Biochemist: The target is a VOC domain-containing protein: MITRSEQIFVNLPVKDLQASIAFFTKLGYEFNPKFTDENATQMIIGKNIFAMLLKEDFFQTFHKNELADTTKVREVLITISLKRREAVDELVDLALSIGAETAAEPQEYEYMYSRSFLDLDKHLWEILYFNEDAFE

The starting nanobody, numbered sequentially, is: QVQLQESGGGLVQAGGSLRLSCAASGSILSLYSFGWYRQAPGKQRELVAAINSEGIIYYANSVKGRFTISRDNAANTVYLQMNSLKPEDTAVYYCNVYPRIYGGGYESYWGQGTQVTVSS

In silico complex, binder last:
Amino acid sequence: MITRSEQIFVNLPVKDLQASIAFFTKLGYEFNPKFTDENATQMIIGKNIFAMLLKEDFFQTFHKNELADTTKVREVLITISLKRREAVDELVDLALSIGAETAAEPQEYEYMYSRSFLDLDKHLWEILYFNEDAFE
Amino acid sequence: QVQLQESGGGLVQAGGSLRLSCAASGSILSLYSFGWYRQAPGKQRELVAAINSEGIIYYANSVKGRFTISRDNAANTVYLQMNSLKPEDTAVYYCNVYPRIYGGGYESYWGQGTQVTVSS
Repeated sequence: MITRSEQIFVNLPVKDLQASIAFFTKLGYEFNPKFTDENATQMIIGKNIFAMLLKEDFFQTFHKNELADTTKVREVLITISLKRREAVDELVDLALSIGAETAAEPQEYEYMYSRSFLDLDKHLWEILYFNEDAFE
Repeated sequence: QVQLQESGGGLVQAGGSLRLSCAASGSILSLYSFGWYRQAPGKQRELVAAINSEGIIYYANSVKGRFTISRDNAANTVYLQMNSLKPEDTAVYYCNVYPRIYGGGYESYWGQGTQVTVSS
């Protein structure tokens, strides 16, 4: 029997840490000051859900591989869910208005609604609403 | 709690060499990494080199081939051998220690710095 995980911390390299902090603060995210310094910060996305934003040179101290060029390759998609359908539009519309880029077309099905954006470092965020009533 | 003490700074002629040491006191987990940073007057502090407990090493492009980082885990000490020094290397050099496992609420610790001055 495997032990179930308690938390997730997604480490993302960023070109300009202060710019990324400002961007995600405008989206309503908070940062843990205890785990924030000149190299990195802990973004609180939700209960037990975190993204660590790391300066690129600091990110490179954890491995020997080349840094992915998000203008040419896609390393990961990050999907987070919200409790309200309207919250998907509120978050994505705000992100686009403050410097995010469009990514995939919106997807709408009876059971789900999703939109996406590329953040300042072209990391792809998918914002999802599940319609729980449609799963019956 | 970790305390760090840098030593080995000083004045040196261009083309010369210096060896910096950073001794850690207190508990250092085997998962910790060591980094050397520098800050020149009027500039932001920049990462120069880092080494983790497994020997993964990073160098900034500006120092590759001239600087060598190494560590002695038994002594909780990291070294920076600086060769072929240039006036542009003039800065306060700081030692930093941080967890190798990053993501889950790490603490990092900084030394007070040691001055390196390279005269032309």

Structural biologist: All structures and outcomes here come from prediction rather than measurement, so real binding may differ.

Biochemist: In CDR3, the binder's Tyr102 lies against the target's Ala40, Met52, Phe58 and Phe62. Is Y102I bad news for binding?

Structural biologist: No, it's predicted to be good news, and this becomes the current lead. Ile102 keeps target Phe62 and gains Leu54. Binder Tyr106 now meets Ala40 and Phe58, so the smaller side chain may make room for it.

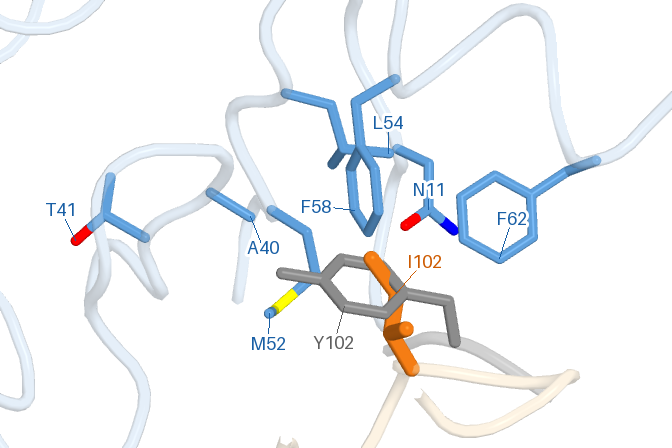
Y102I beside target Met52, Leu54, Phe58 and Phe62, with the old side chain gray, the new one orange and target residues blue. These views use one predicted model apiece and draw its polar contacts as dashes; the description keeps to bonds found in a majority of the models.

Biochemist: CDR3's Tyr98 rests on the target's helical Phe58 and Phe62 and hydrogen-bonds to Thr61. How would Y98L change the interaction?

Structural biologist: It should weaken it greatly. The complex can no longer be modelled reliably. Leucine is hydrophobic, but probably cannot replace the ring and hydroxyl together.

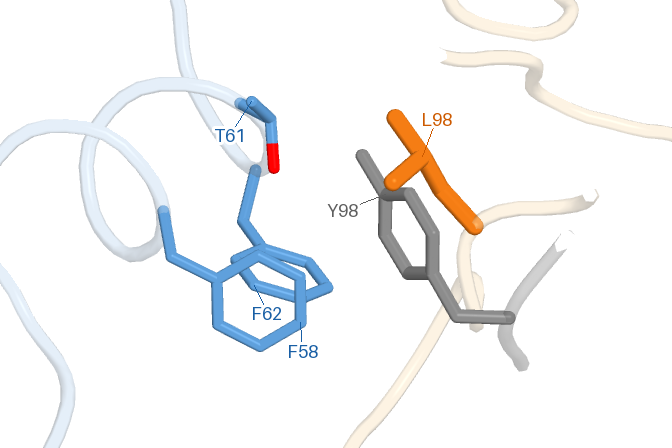
Y98L with target Phe58, Thr61 and Phe62.

Biochemist: Tyr106 contacts target Phe35, Ala40 and Phe58 and hydrogen-bonds to Asp37, which binder Ser108 grazes. Does Y106W+S108G impair binding?

Structural biologist: Yes, predicted binding is badly impaired. Trp106 meets target Phe35, Ala40 and Met52 but loses Asp37 and Phe58, while Gly108 has no lasting contact. The larger ring may fit poorly, though either change could be responsible.

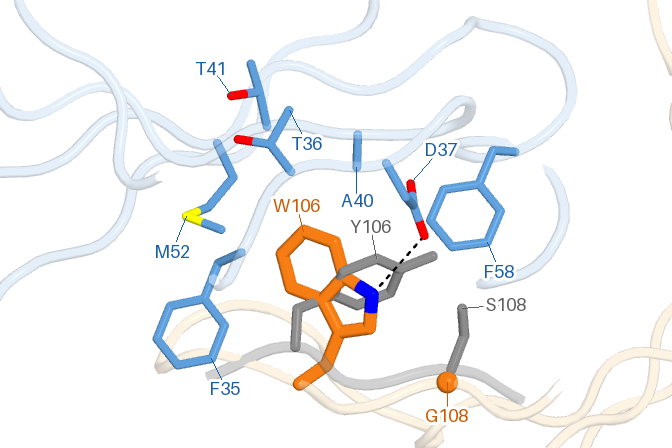
Y106W+S108G near target Phe35, Asp37, Ala40, Met52 and Phe58.

Biochemist: Could Y98G+R100E weaken the interaction? It replaces the tyrosine on the target helix and a CDR3 arginine that brushes target Phe62.

Structural biologist: Yes, it likely weakens it severely, and no trustworthy pose emerges. Removing the Tyr98 side chain could be enough, so the charge reversal cannot be judged.

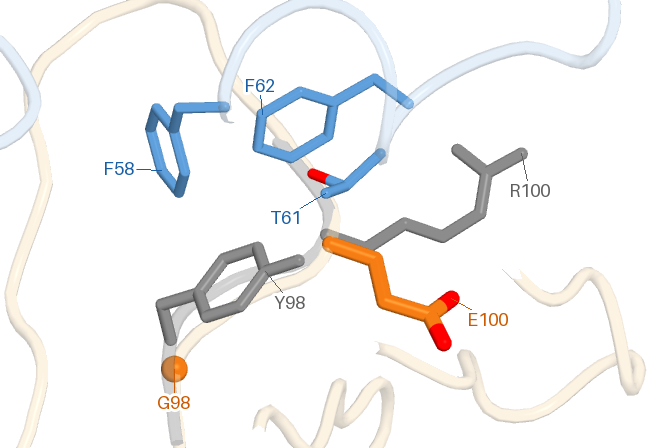
Y98G+R100E with target Phe58, Thr61 and Phe62.

Biochemist: Tyr98 and Tyr106 both touch target Phe58, and they hydrogen-bond to Thr61 and Asp37 respectively. Is Y98F+Y106N favourable or unfavourable?

Structural biologist: Strongly unfavourable in the prediction, with the binder's placement uncertain. Position 98 loses its hydroxyl and 106 its ring, and the two costs cannot be separated.

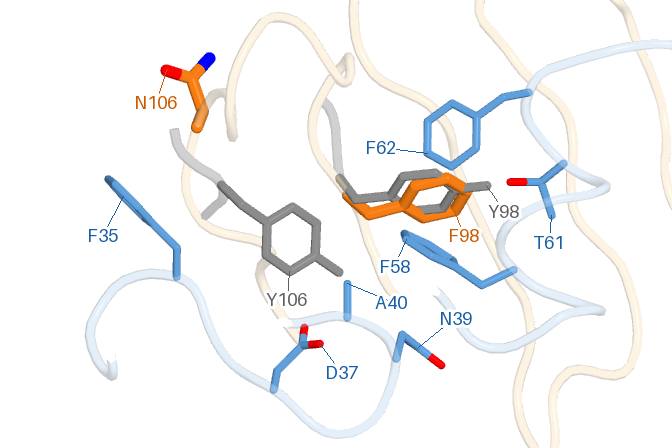
Y98F+Y106N laid onto the earlier design's pose, near target Phe35, Asp37, Phe58 and Thr61.

Biochemist: Ile102 sits against target Leu54 and Phe62, while CDR3's Gly104 skims Phe9, Phe35 and Gln42. How does binding shift, if at all, with I102L+G104D?

Structural biologist: It isn't expected to shift appreciably, so the lead stands. Leu102 keeps both partners and adds target Asn11. Asp104 leans on Phe9 and Phe35 and hydrogen-bonds to Gln42. The cost of placing a charge among aromatic rings may offset those gains.

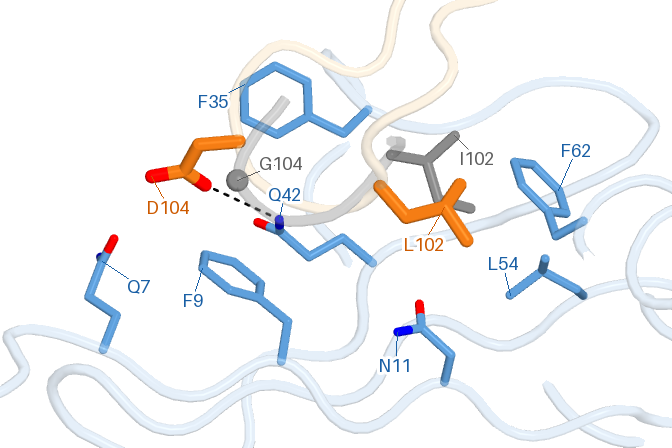
I102L+G104D with target Phe9, Asn11, Gln42, Leu54 and Phe62.

Biochemist: CDR3's Gly103 just reaches target Phe9, and Tyr106 spans Phe35, Asp37, Ala40 and Phe58. Is G103F+Y106V bad news?

Structural biologist: Yes, the prediction says it is. Phe103 settles against target Phe9, but Val106 only grazes Phe35. The new aromatic contact probably cannot repay what the short valine gives up.

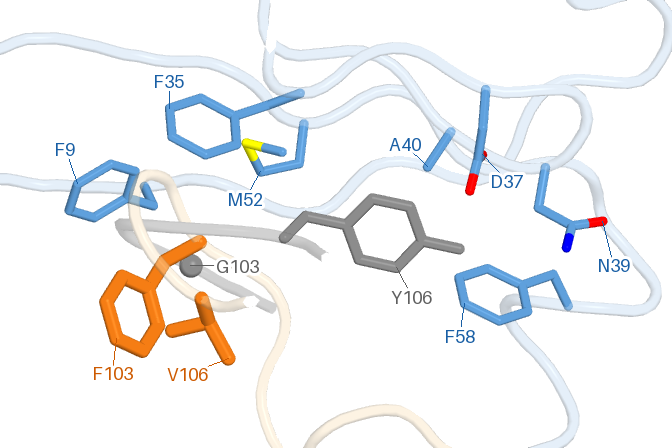
G103F+Y106V near target Phe9, Phe35, Asp37, Ala40 and Phe58.

Biochemist: How would Y106R alone change the interaction, replacing that same ring and its hydrogen bond to target Asp37?

Structural biologist: It should weaken it. Arginine could in principle pair with Asp37, but the model shows only a faint contact with target Phe35. This largely hydrophobic patch seems to suit a ring better than a flexible, charged chain.

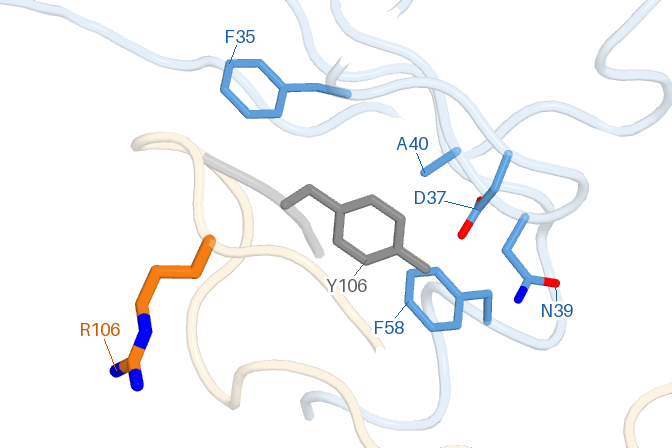
Y106R with target Phe35, Asp37, Ala40 and Phe58.

Biochemist: Does G104Y+Y106S impair binding? It adds a ring where glycine skims target Phe9, Phe35 and Gln42, and removes the one beside Ala40 and Phe58.

Structural biologist: Yes, computed binding is impaired. Tyr104 contacts target Phe9 and the binder's Gly103 backbone hydrogen-bonds to Gln42, but Ser106 hardly reaches Phe35. A ring at 104 apparently does not substitute for one at 106.

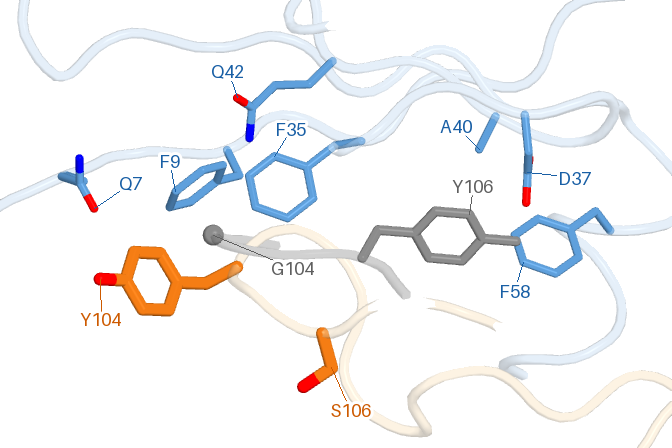
G104Y+Y106S near target Phe9, Phe35, Gln42 and Phe58.

Biochemist: In CDR2, Tyr58 lies along the target's Asp57, Gln60 and Thr61. Could Y58N weaken the interaction?

Structural biologist: Yes, it likely does. Asn58 hydrogen-bonds to the backbone of target Gln60 but gives up the packing along the helix. Broad coverage seems more valuable here than that polar link.

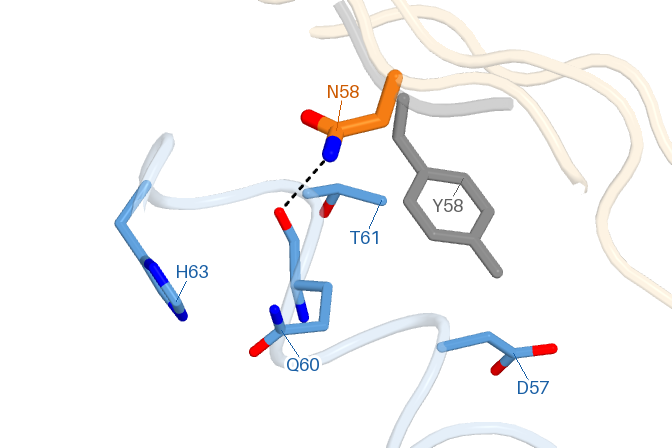
Y58N with target Asp57, Gln60 and Thr61.

Biochemist: CDR2's Ala50 touches target Thr61, the hydrogen-bond partner of Tyr98. Is A50G+Y98R favourable or unfavourable?

Structural biologist: Very unfavourable by prediction, leaving no dependable pose. Both changes remove partners of Thr61, though losing Tyr98 might suffice, so the alanine's contribution is unknown.

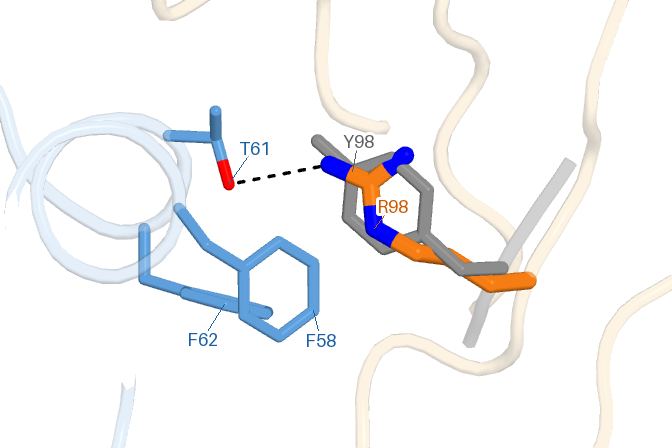
The Y98R change with target Phe58, Thr61 and Phe62.

Biochemist: Gly103 is at the edge of target Phe9, and Tyr106 sits among Phe35, Asp37, Ala40 and Phe58. Which way, if any, does binding shift with G103P+Y106F?

Structural biologist: It shifts downward in the prediction. Pro103 only brushes target Phe9 and Met52. Phe106 stays against Phe35 and Asp37 but loses the hydrogen bond, Ala40 and Phe58. The missing hydroxyl or a loop stiffened by proline could be responsible.

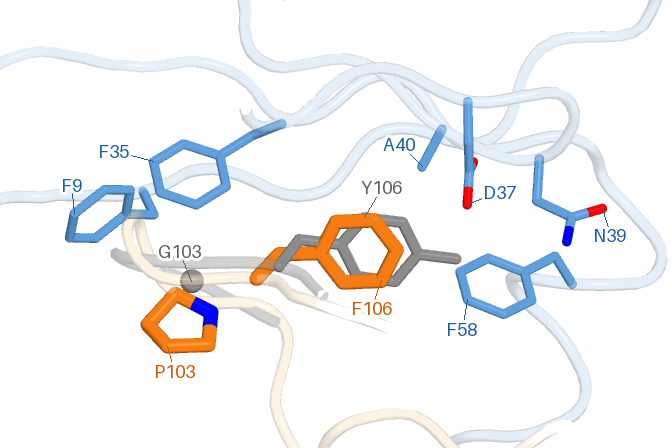
G103P+Y106F near target Phe9, Phe35, Asp37 and Phe58.

Biochemist: CDR2's Ile56 contacts the target loop at His63 and Lys64, just past the helix that Tyr98 covers. Is I56L+Y98S bad news?

Structural biologist: Yes, very bad news for predicted binding, with no convincing placement. Serine has a hydroxyl but lacks tyrosine's reach and ring, which probably masks any effect of the milder leucine change.

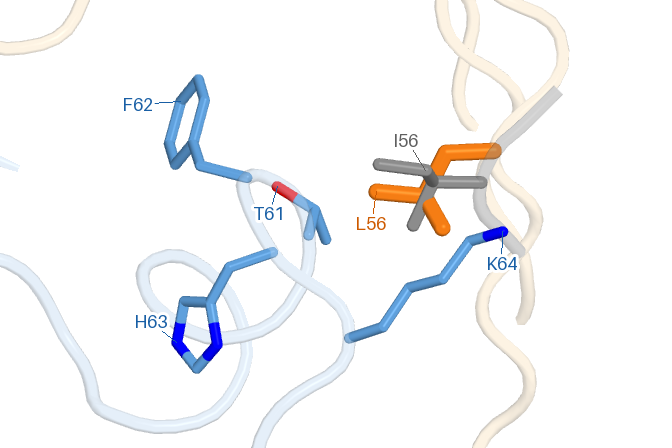
The I56L change with target Thr61, Phe62, His63 and Lys64.

Biochemist: Arg100 brushes target Phe62, and CDR3's Glu107 has no consistent partner. How would R100L+E107Y change the interaction?

Structural biologist: It likely wouldn't change it much, and the lead is kept. Leu100 still only grazes Phe62, and Tyr107 finds no stable contact. Both positions seem peripheral in this loop arrangement.

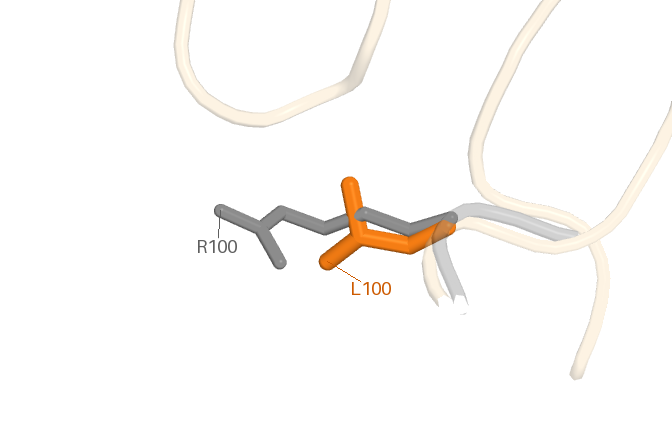
The R100L change, with no target residue close enough to be drawn.

Biochemist: CDR3's Pro99 lightly touches target Phe62, while Tyr106 contacts Phe35, Ala40 and Phe58 and hydrogen-bonds to Asp37. Does P99G+Y106F impair binding?

Structural biologist: No, it improves predicted binding and becomes the current lead. Gly99 has no regular contact, but Phe106 nestles among target Ala40, Met52, Leu54, Phe58 and Phe62, while binder Ile102 leaves Leu54 and Phe62. The binder's Arg100 now hydrogen-bonds to Asn11, its Gly103 backbone bonds to Gln42, and Ile101 meets Phe35.

Glycine may let the loop rearrange and bury the nonpolar ring. Since Y106F fared worse alongside G103P, the credit goes to the pair.

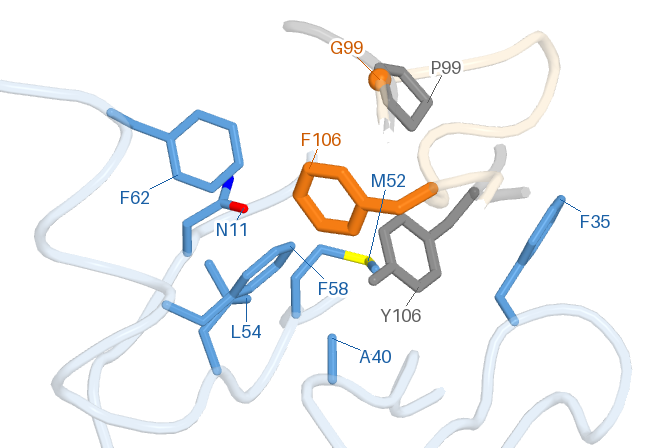
P99G+Y106F with target Ala40, Met52, Leu54, Phe58 and Phe62.

Biochemist: Ile102 now just skims target Phe35, and Gly104 lies lightly against Phe9, Gln42 and Met52. Could I102W+G104A weaken the interaction?

Structural biologist: Yes, it likely weakens it sharply. Trp102 finds no lasting partner. Ala104 contacts target Phe9, and the backbone hydrogen bond to Gln42 moves from Gly103 to Ala104. Added bulk may distort the turn, though these modest contact differences don't explain so large a drop.

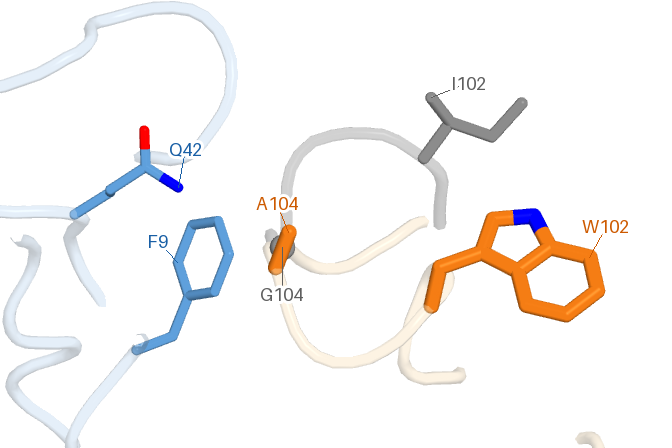
I102W+G104A with target Phe9 and Gln42.

Biochemist: Ile101 rests on target Phe35, which Ile102 only grazes. Is I101V+I102D favourable or unfavourable?

Structural biologist: Favourable, according to the prediction, making this the current lead. Val101 keeps Phe35 and Asp102 still grazes it, so contacts don't explain the gain. Position 102 may now face solvent, which would suit aspartate, but neither change is isolated.

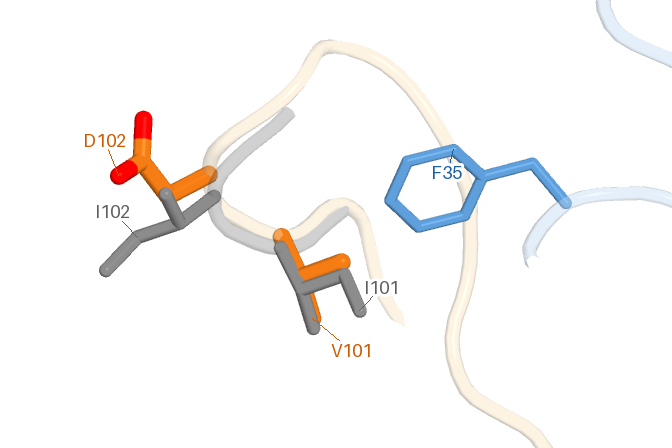
I101V+I102D beside target Phe35.

Biochemist: Tyr98 still covers target Phe58 and Phe62 and hydrogen-bonds to Thr61. How does binding shift, if at all, with Y98R alone?

Structural biologist: It is predicted to fall steeply. Arg98 keeps target Phe58 but loses Phe62 and the Thr61 bond. Even with the rearranged loop, this site appears to need tyrosine's shape and hydroxyl.

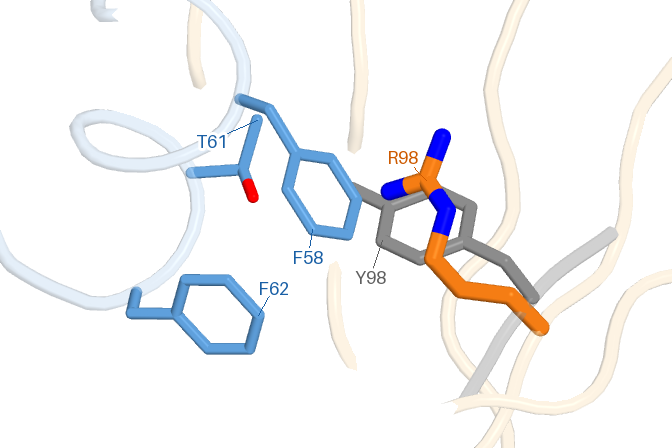
Y98R with target Phe58, Thr61 and Phe62.

Biochemist: Which design is best overall?

Structural biologist: The one carrying P99G+I101V+Y102D+Y106F, which is predicted to be far better than the start and has a confidently modelled interface: QVQLQESGGGLVQAGGSLRLSCAASGSILSLYSFGWYRQAPGKQRELVAAINSEGIIYYANSVKGRFTISRDNAANTVYLQMNSLKPEDTAVYYCNVYGRVDGGGFESYWGQGTQVTVSS

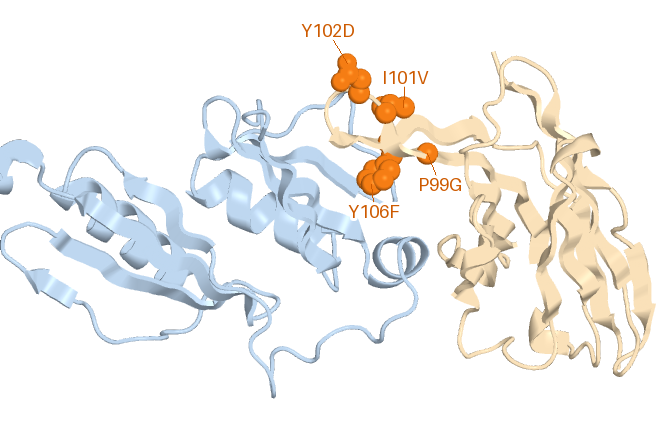
The final complex, target pale blue and binder pale orange, with side chains that differ from the start as orange spheres.

Biochemist: What does this target want from a binder?

Structural biologist: The predictions favour aromatic coverage of its helix and the neighbouring hydrophobic patch. That means binder Tyr98 against target Phe58, Phe62 and Thr61, Tyr58 along Asp57, Gln60 and Thr61, and Phe106, paired with Gly99, among Ala40, Met52, Leu54, Phe58 and Phe62. In that arrangement, a branched hydrophobic residue at 101 meets target Phe35, position 102 accepts aspartate, and Arg100 and the Gly103 backbone hydrogen-bond to Asn11 and Gln42.

The framework contacts persist, though no round varies them: binder Tyr37 hydrogen-bonds to target Asn39, Arg45 forms a salt bridge with Glu38, Trp110 rests on Glu38, and Leu47 meets Asp57.

The predictions argue against replacing Tyr98, shrinking Tyr58, putting small or charged side chains at 106, or enlarging 102 and 104 together once the loop has rearranged. Added contacts with target Phe9 do not appear to compensate for losing the ring at 106.